Biochemist: The target is an HPr family phosphocarrier protein from Ruminococcus: MKSAFIRLSTIKEVQDFIKIVSGLDFEVDLKQGRYRVPATSLMGIFALDLGELIKLEFDAEKSGVVTHFFAPFIVEESK

The starting nanobody, numbered sequentially, is: QVQLQESGGGLVQAGGSLRLSCAASGSTLIIFYMGWYRQAPGKEREQVAGILDDGTTEYADSVKGRFTISRDNDTVYLQMNSLKPEDTAVYYCAALAVRSMSLRNQYRYWGQGTQVTVSS

Computed backbone of the complex, before any changes:
């Protein structure tokens, strides 16, 4: 299991993120504080504080695909 | 200051259809997300369907192929076909609103709910 930090600052970025996730053939989870939701869940998106730091969690063997497609959203943890 | 008003619930025979609607009013906010949730007695509230402002939809597996969510501006609809007794619940409308295309200010709203009862 690996993770990356992302930030979705605009409605367009959230829309783009959702489209990328809908095209994946593997599971990715979003974690923020005590919330952990499938990235495909609109209910999950409804619960998160969008625009703040979100942890993207995925199987380590998918790291290349994840970093390629989600690169526009990936941020460093300290930022 | 968004108010969500559900309508269209009622009693229906199994195999029947209902159409729920939910109108958001009193807002200059952008309604980014609208969705339908339901809660049966003794159960947790669960997502039924959701729709974004760009038309992207999601459905719970238990309703796929039977329910259709659609949206016209700030009014959301749920067409429920082939209803089963297990669809009996209070159905709630939910919305996520923002002030601008930036996500700096997010507001979450819930309706008061509408009862759907499906008899066998």
């Amino acid at each position: 299991m690996k993770s990356a930090f992302i930030r979705l600052s605009t409605i367009k970025e959230v829309q783009d993120f959702i489209k990328i996730v809908s095209g994946l053939d593997f599971e990715v989870d979003l974690k923020q504080g005590r919330y952990r939701v499938p990235a495909t869940s609109l209910m999950g998106i409804f619960a998160l504080d969008l625009g703040e730091l979100i942890k993207l969690e995925f199987d380590a063997e998918k790291s290349g695909v994840v970093t390629h497609f989600f690169a526009p959203f990936i941020v460093e943890e300290s930022k | 200051q968004v108010q969500l008003q559900e309508s269209g619930g009622g009693l229906v025979q199994a195999g029947g259809s209902l159409r729920l609607s939910c109108a958001a009013s009193g807002s200059t906010l952008i309604i980014f997300y609208m969705g339908w949730y339901r809660q049966a007695p003794g159960k947790e509230r669960e997502q039924v369907a959701g729709i974004l402002d760009d038309g992207t939809t999601e459905y719970a597996d238990s309703v796929k192929g039977r329910f259709t969510i659609s949206r016209d501006n700030d009014t959301v609809y749920l067409q429920m076909n082939s209803l089963k007794p297990e669809d009996t619940a209070v159905y709630y409308c939910a919305a996520l609103a923002v002030r601008s295309m930036s996500l700096r200010n997010q507001y979450r709203y819930w309706g008061q709910g509408t009862q759907v009862t499906v008899s066998s």

Structural biologist: All structures and binding effects here are computed rather than measured, and may be mistaken.

Biochemist: The first trial mutates the nanobody with T56N and E58D. T56 grazes target I18 and L42; E58 rests against target S41 and L42 and hydrogen-bonds to the L42 backbone. Is this a gain-of-binding variant?

Structural biologist: Yes, it gains predicted binding and becomes the running best. N56 stays peripheral, while D58 contacts target L42 and M43 and bonds to both backbones. Nanobody Q47 also bonds to the M43 backbone, though nanobody Y37 loses its contact there. The shorter acid may fit this helix better, but the two mutations aren't separated.

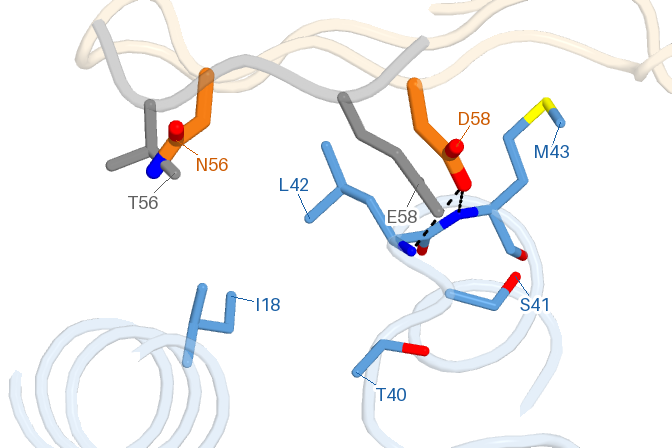
E58D and T56N near target I18, S41, L42 and M43, with old side chains gray, new ones orange and target residues blue. Dashes in these pictures mark polar contacts in a single prediction; the text follows the consensus of the predictions, so the two can differ.

Biochemist: Next come I30K and Y33W. I30 has no steady partner, and Y33 leans on target F46. Does this variant outperform the running best?

Structural biologist: No, they are predicted to perform alike, so neither mutation stays. K30 reaches target I11, and W33 covers L42, M43 and F46, but the added contact brings no evident benefit.

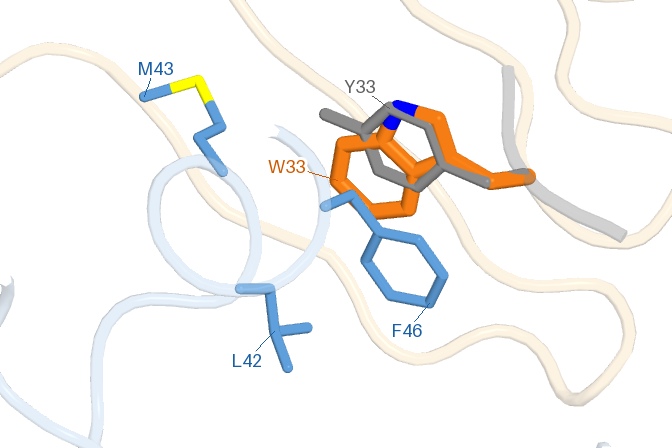
Y33W beside target L42, M43 and F46.

Biochemist: L96 skims target F46, while M101 lies against target I11 and shares a backbone hydrogen bond with it. Would a variant with L96K and M101E lose grip?

Structural biologist: No, its modelled grip stays the same, and the running best stands. K96 bonds to the backbone of target F46 and L48. E101 keeps the backbone bond but loses the packing, and nanobody F32 and V98 shed contacts, so gains and losses may cancel.

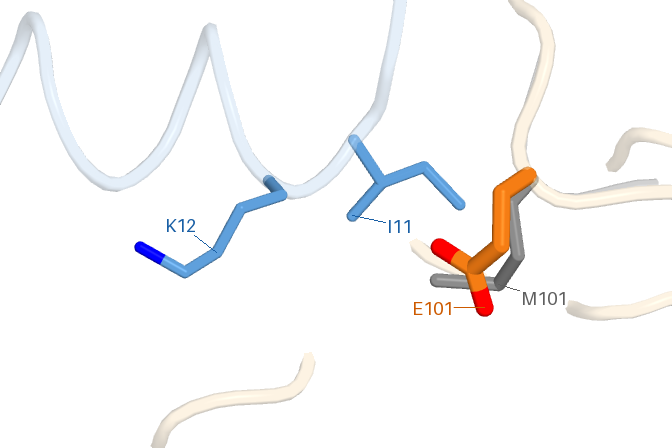
M101E beside target I11 and K12.

Biochemist: What's your verdict on L52G with Q106R? L52 sits against target L42 and F46, and Q106 bonds to the backbone of target L50.

Structural biologist: Unfavourable; predicted binding falls sharply, and both are dropped. No reliable binding arrangement emerges, so I can't describe new contacts. Glycine may remove hydrophobic support, or arginine may fit poorly against the target loop.

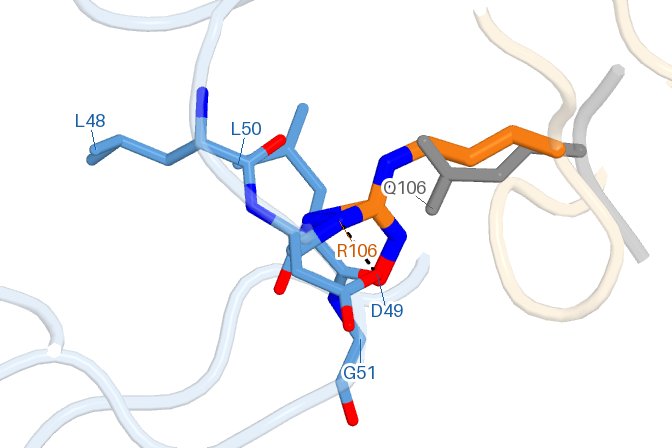
Q106R beside target L48, D49, L50 and G51.

Biochemist: M101 still holds target I11, and S102 brushes target S9 and T10. Should M101Y with S102Y count as a gain of binding?

Structural biologist: No, the computed effect is neutral, and neither is kept. Y101 preserves both the packing and the backbone bond with target I11, and Y102 settles against T10. This stretch seems to tolerate larger side chains without rewarding them.

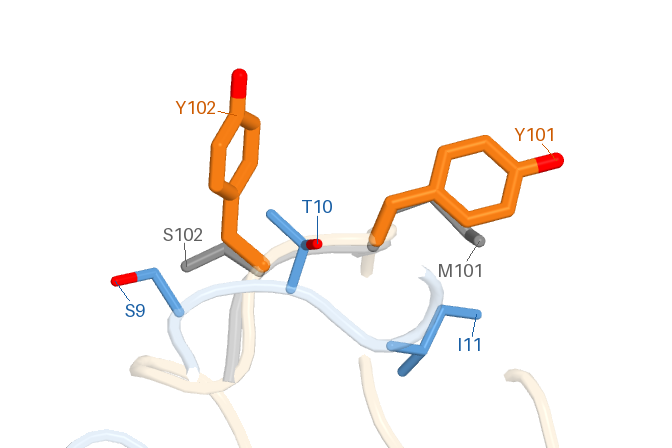
M101Y and S102Y beside target S9, T10 and I11.

Biochemist: Take Y59G and L96N. Y59 only just reaches target M43, and L96 likewise target F46. Does the variant beat the running best?

Structural biologist: No, it is predicted to underperform badly and is discarded. Its placement on the target is uncertain. Such faint original contacts don't explain the loss; perhaps these residues support the nanobody's own shape.

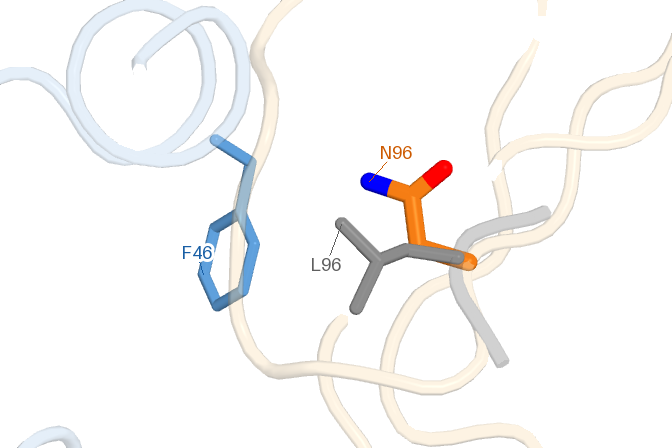
L96N near target F46, with the variant laid onto the earlier design's pose.

Biochemist: L52 contacts target L42 and F46, and M101 has its packing and backbone bond with target I11. Would L52I with M101Y loosen the grip?

Structural biologist: No, its grip is expected to tighten, and both mutations carry forward. I52 and Y101 keep the same partners, so the contacts don't explain the gain. Since M101Y appears in an earlier neutral pair, I suspect isoleucine's branching fits better, but L52I isn't tested alone.

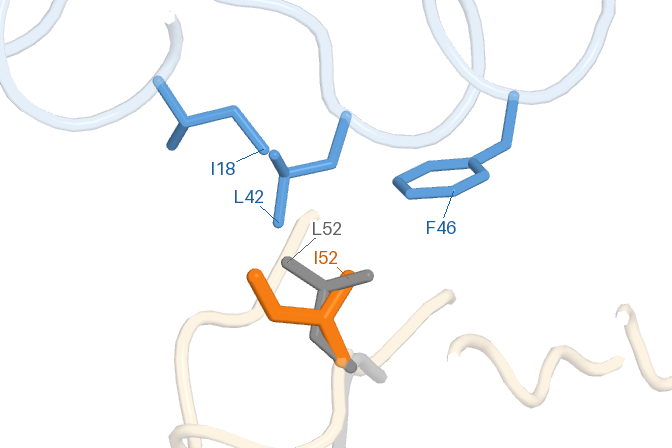
L52I beside target I18, L42 and F46.

Biochemist: How would you judge F32I with D53F? F32 touches target I11, V14, Q15 and F46, and D53 hydrogen-bonds to Q15.

Structural biologist: Favourable; predicted binding goes up, making this the running best. I32 keeps target I11 and F46, while F53 trades the hydrogen bond for packing against I11, Q15 and F46. Nanobody Y33 and R108 gain contacts as D58 and V98 lose some. Together, the mutations may cover the hydrophobic patch better.

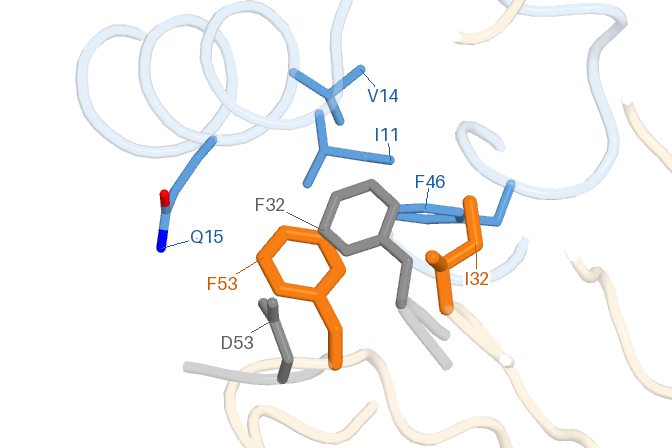
F32I and D53F beside target I11, V14, Q15 and F46.

Biochemist: Y33 now rests on target M43 and F46, and L96 still grazes F46. Does Y33N with L96F gain binding?

Structural biologist: No, it loses predicted binding and is set aside. F96 meets target F46 and L50, but N33 retains only F46. Nanobody Q47 and D58 also lose their bonds to the target M43 backbone. Although nanobody Y37 regains contact there, a weaker hold around M43 may outweigh the additions.

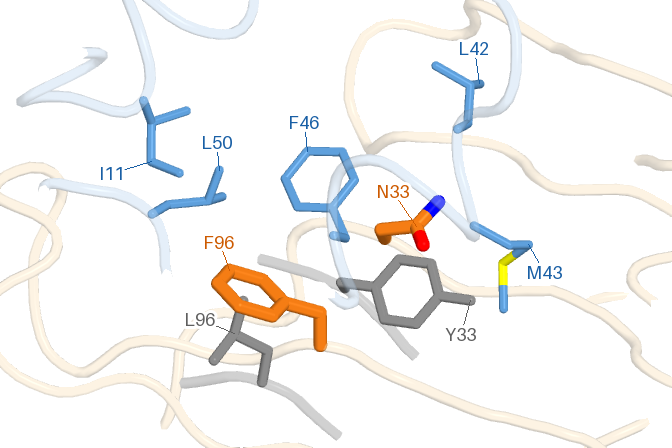
Y33N and L96F near target M43, F46 and L50.

Biochemist: Now Y33D with Q106R. Y33 has those same partners, and Q106 lightly touches the target loop from L48 to G51. Does this outperform the running best?

Structural biologist: No, it falls far behind in the predictions, with no dependable docking geometry, and isn't kept. Aspartate would plausibly be costly against hydrophobic M43 and F46 on the target. Q106R has now appeared in two large losses, though never by itself.

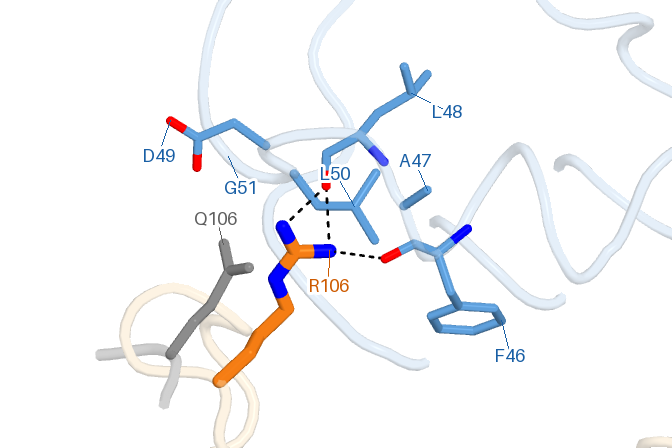
Q106R beside the target stretch from F46 to G51.

Biochemist: Y101 lies against target I11 and pairs with its backbone, while S102 skims target S9. Would Y101E with S102Q lose grip?

Structural biologist: No, the modelled grip tightens, and both join the running best. E101 keeps both interactions with target I11, Q102 brushes S9 and T10, and nanobody R108 adds a bond to the target A47 backbone. The benefit may be indirect, through how the nanobody's CDR3 loop settles.

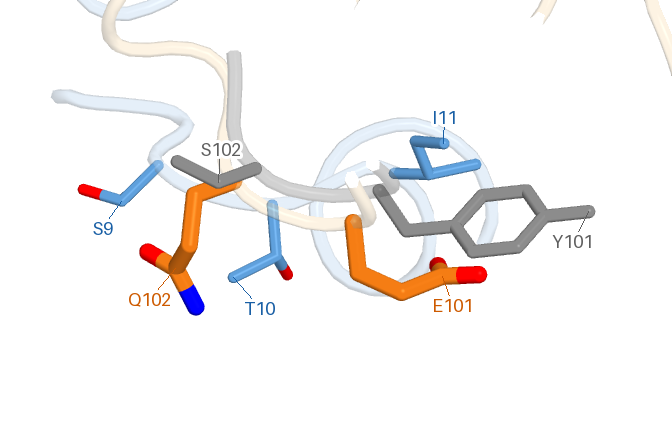
Y101E and S102Q beside target S9, T10 and I11.

Biochemist: What verdict does G50V with R108K get? G50 hardly reaches target M43. R108 lies against target A47 and bonds to the backbone of F46, A47 and L48.

Structural biologist: Unfavourable; computed binding drops steeply, so neither stays. V50 contacts target M43, but K108 finds no steady partner. Nanobody Y33 also loses target M43, and D58 its bond to target S41. Lysine probably can't reproduce arginine's spread of hydrogen bonds, and valine may crowd its neighbours.

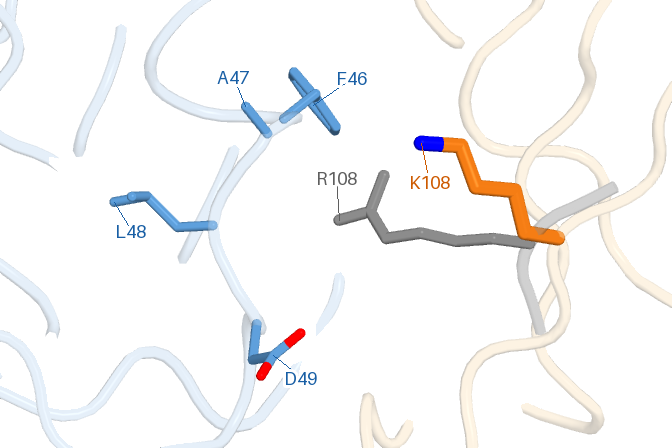
R108K beside target F46, A47, L48 and D49.

Biochemist: D54 grazes target Q15, and Q102 grazes target S9 and T10. Is D54Y with Q102P a gain-of-binding variant?

Structural biologist: No, it shows a large predicted loss and is dropped. Y54 meets target Q15 and P102 meets S9, but nanobody F53 loses Q15, Y33 loses M43, and E101 loses its backbone bond to I11. Proline may distort the loop, or tyrosine may displace F53.

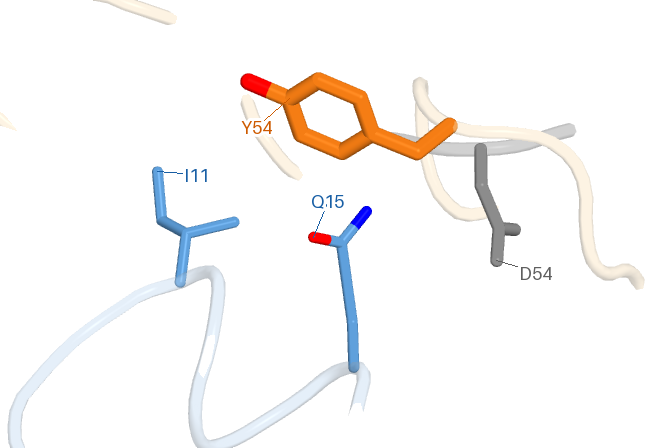
D54Y beside target I11 and Q15.

Biochemist: Consider Y33R with L103Q. Y33 covers target M43 and F46; L103 nestles against target S9, T10 and L50, pairing backbones with S9. Does this surpass the running best?

Structural biologist: No, it is predicted to do far worse, so nothing changes. R33 keeps only target F46. Q103 bonds to the target L8 backbone but loses S9, and nanobody Q47 and D58 lose hydrogen bonds. Despite some new contacts elsewhere, these polar replacements seem ill suited to largely hydrophobic surroundings.

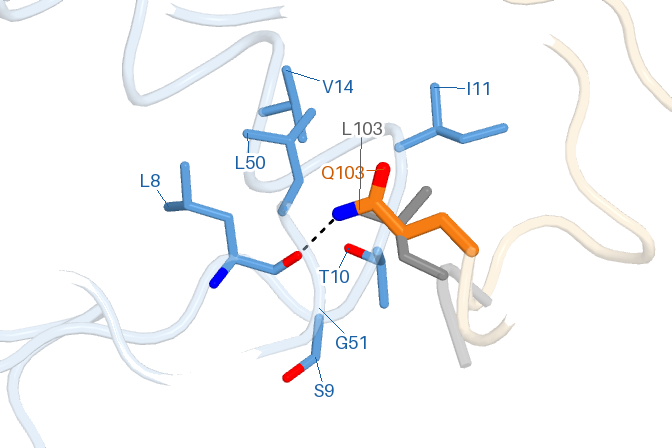
L103Q near target L8, S9, T10 and L50.

Biochemist: E101 and L103 make the backbone pairings with target I11 and S9, along with their packing. Would E101T with L103R lose grip?

Structural biologist: Yes, its grip is expected to loosen greatly, and it is rejected. No trustworthy bound structure results. Position 101 accepts varied side chains, so I suspect the charge replacing leucine near target L50, though this pair can't establish that.

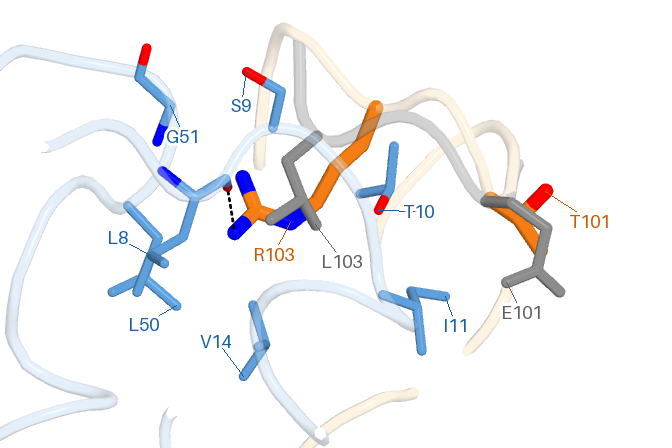
L103R and E101T near target S9, T10, I11 and L50.

Biochemist: And your verdict on Y33F with Q102S? Y33 sits on target M43 and F46, and Q102 brushes target S9 and T10.

Structural biologist: Neutral; predicted binding is flat, and the running best stands. F33 keeps both partners, and S102 just reaches target S9. The ring at 33 seems to matter more than its hydroxyl.

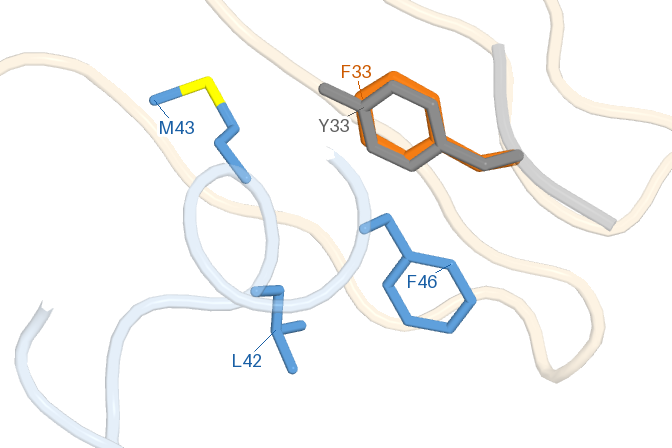
Y33F beside target L42, M43 and F46.

Biochemist: Which design is best overall?

Structural biologist: The one carrying F32I, L52I, D53F, T56N, E58D, M101E and S102Q. It is predicted to bind far better than the start, with a confidently modelled interface: QVQLQESGGGLVQAGGSLRLSCAASGSTLIIIYMGWYRQAPGKEREQVAGIIFDGNTDYADSVKGRFTISRDNDTVYLQMNSLKPEDTAVYYCAALAVRSEQLRNQYRYWGQGTQVTVSS

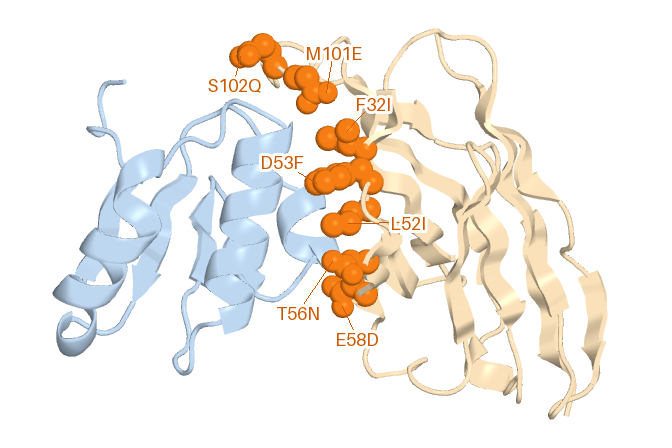
The final complex, with the target pale blue, the nanobody pale orange and side chains differing from the start as orange spheres.

Biochemist: What does this target want from a binder?

Structural biologist: The predictions favour hydrophobic cover over target I11, L42, M43 and F46, supplied by isoleucines at nanobody positions 32 and 52 and aromatic rings at 33 and 53. Around that patch, they favour hydrogen bonds to the target backbone: from D58 to L42 and M43, Q47 to M43, Q106 to L50, and R108 to F46, A47 and L48. Nanobody positions 101 and 103 pair their backbones with target I11 and S9; 101 tolerates several side chains, whereas 103 appears to prefer leucine.

Because the mutations come in pairs, individual blame is tentative. Still, the predictions argue against charged or small polar residues at 33, polar ones at 103, glycine at 52 or 59, proline at 102, arginine at 106 and lysine at 108. Extra contacts seem to help little when they cost the existing backbone hydrogen bonds.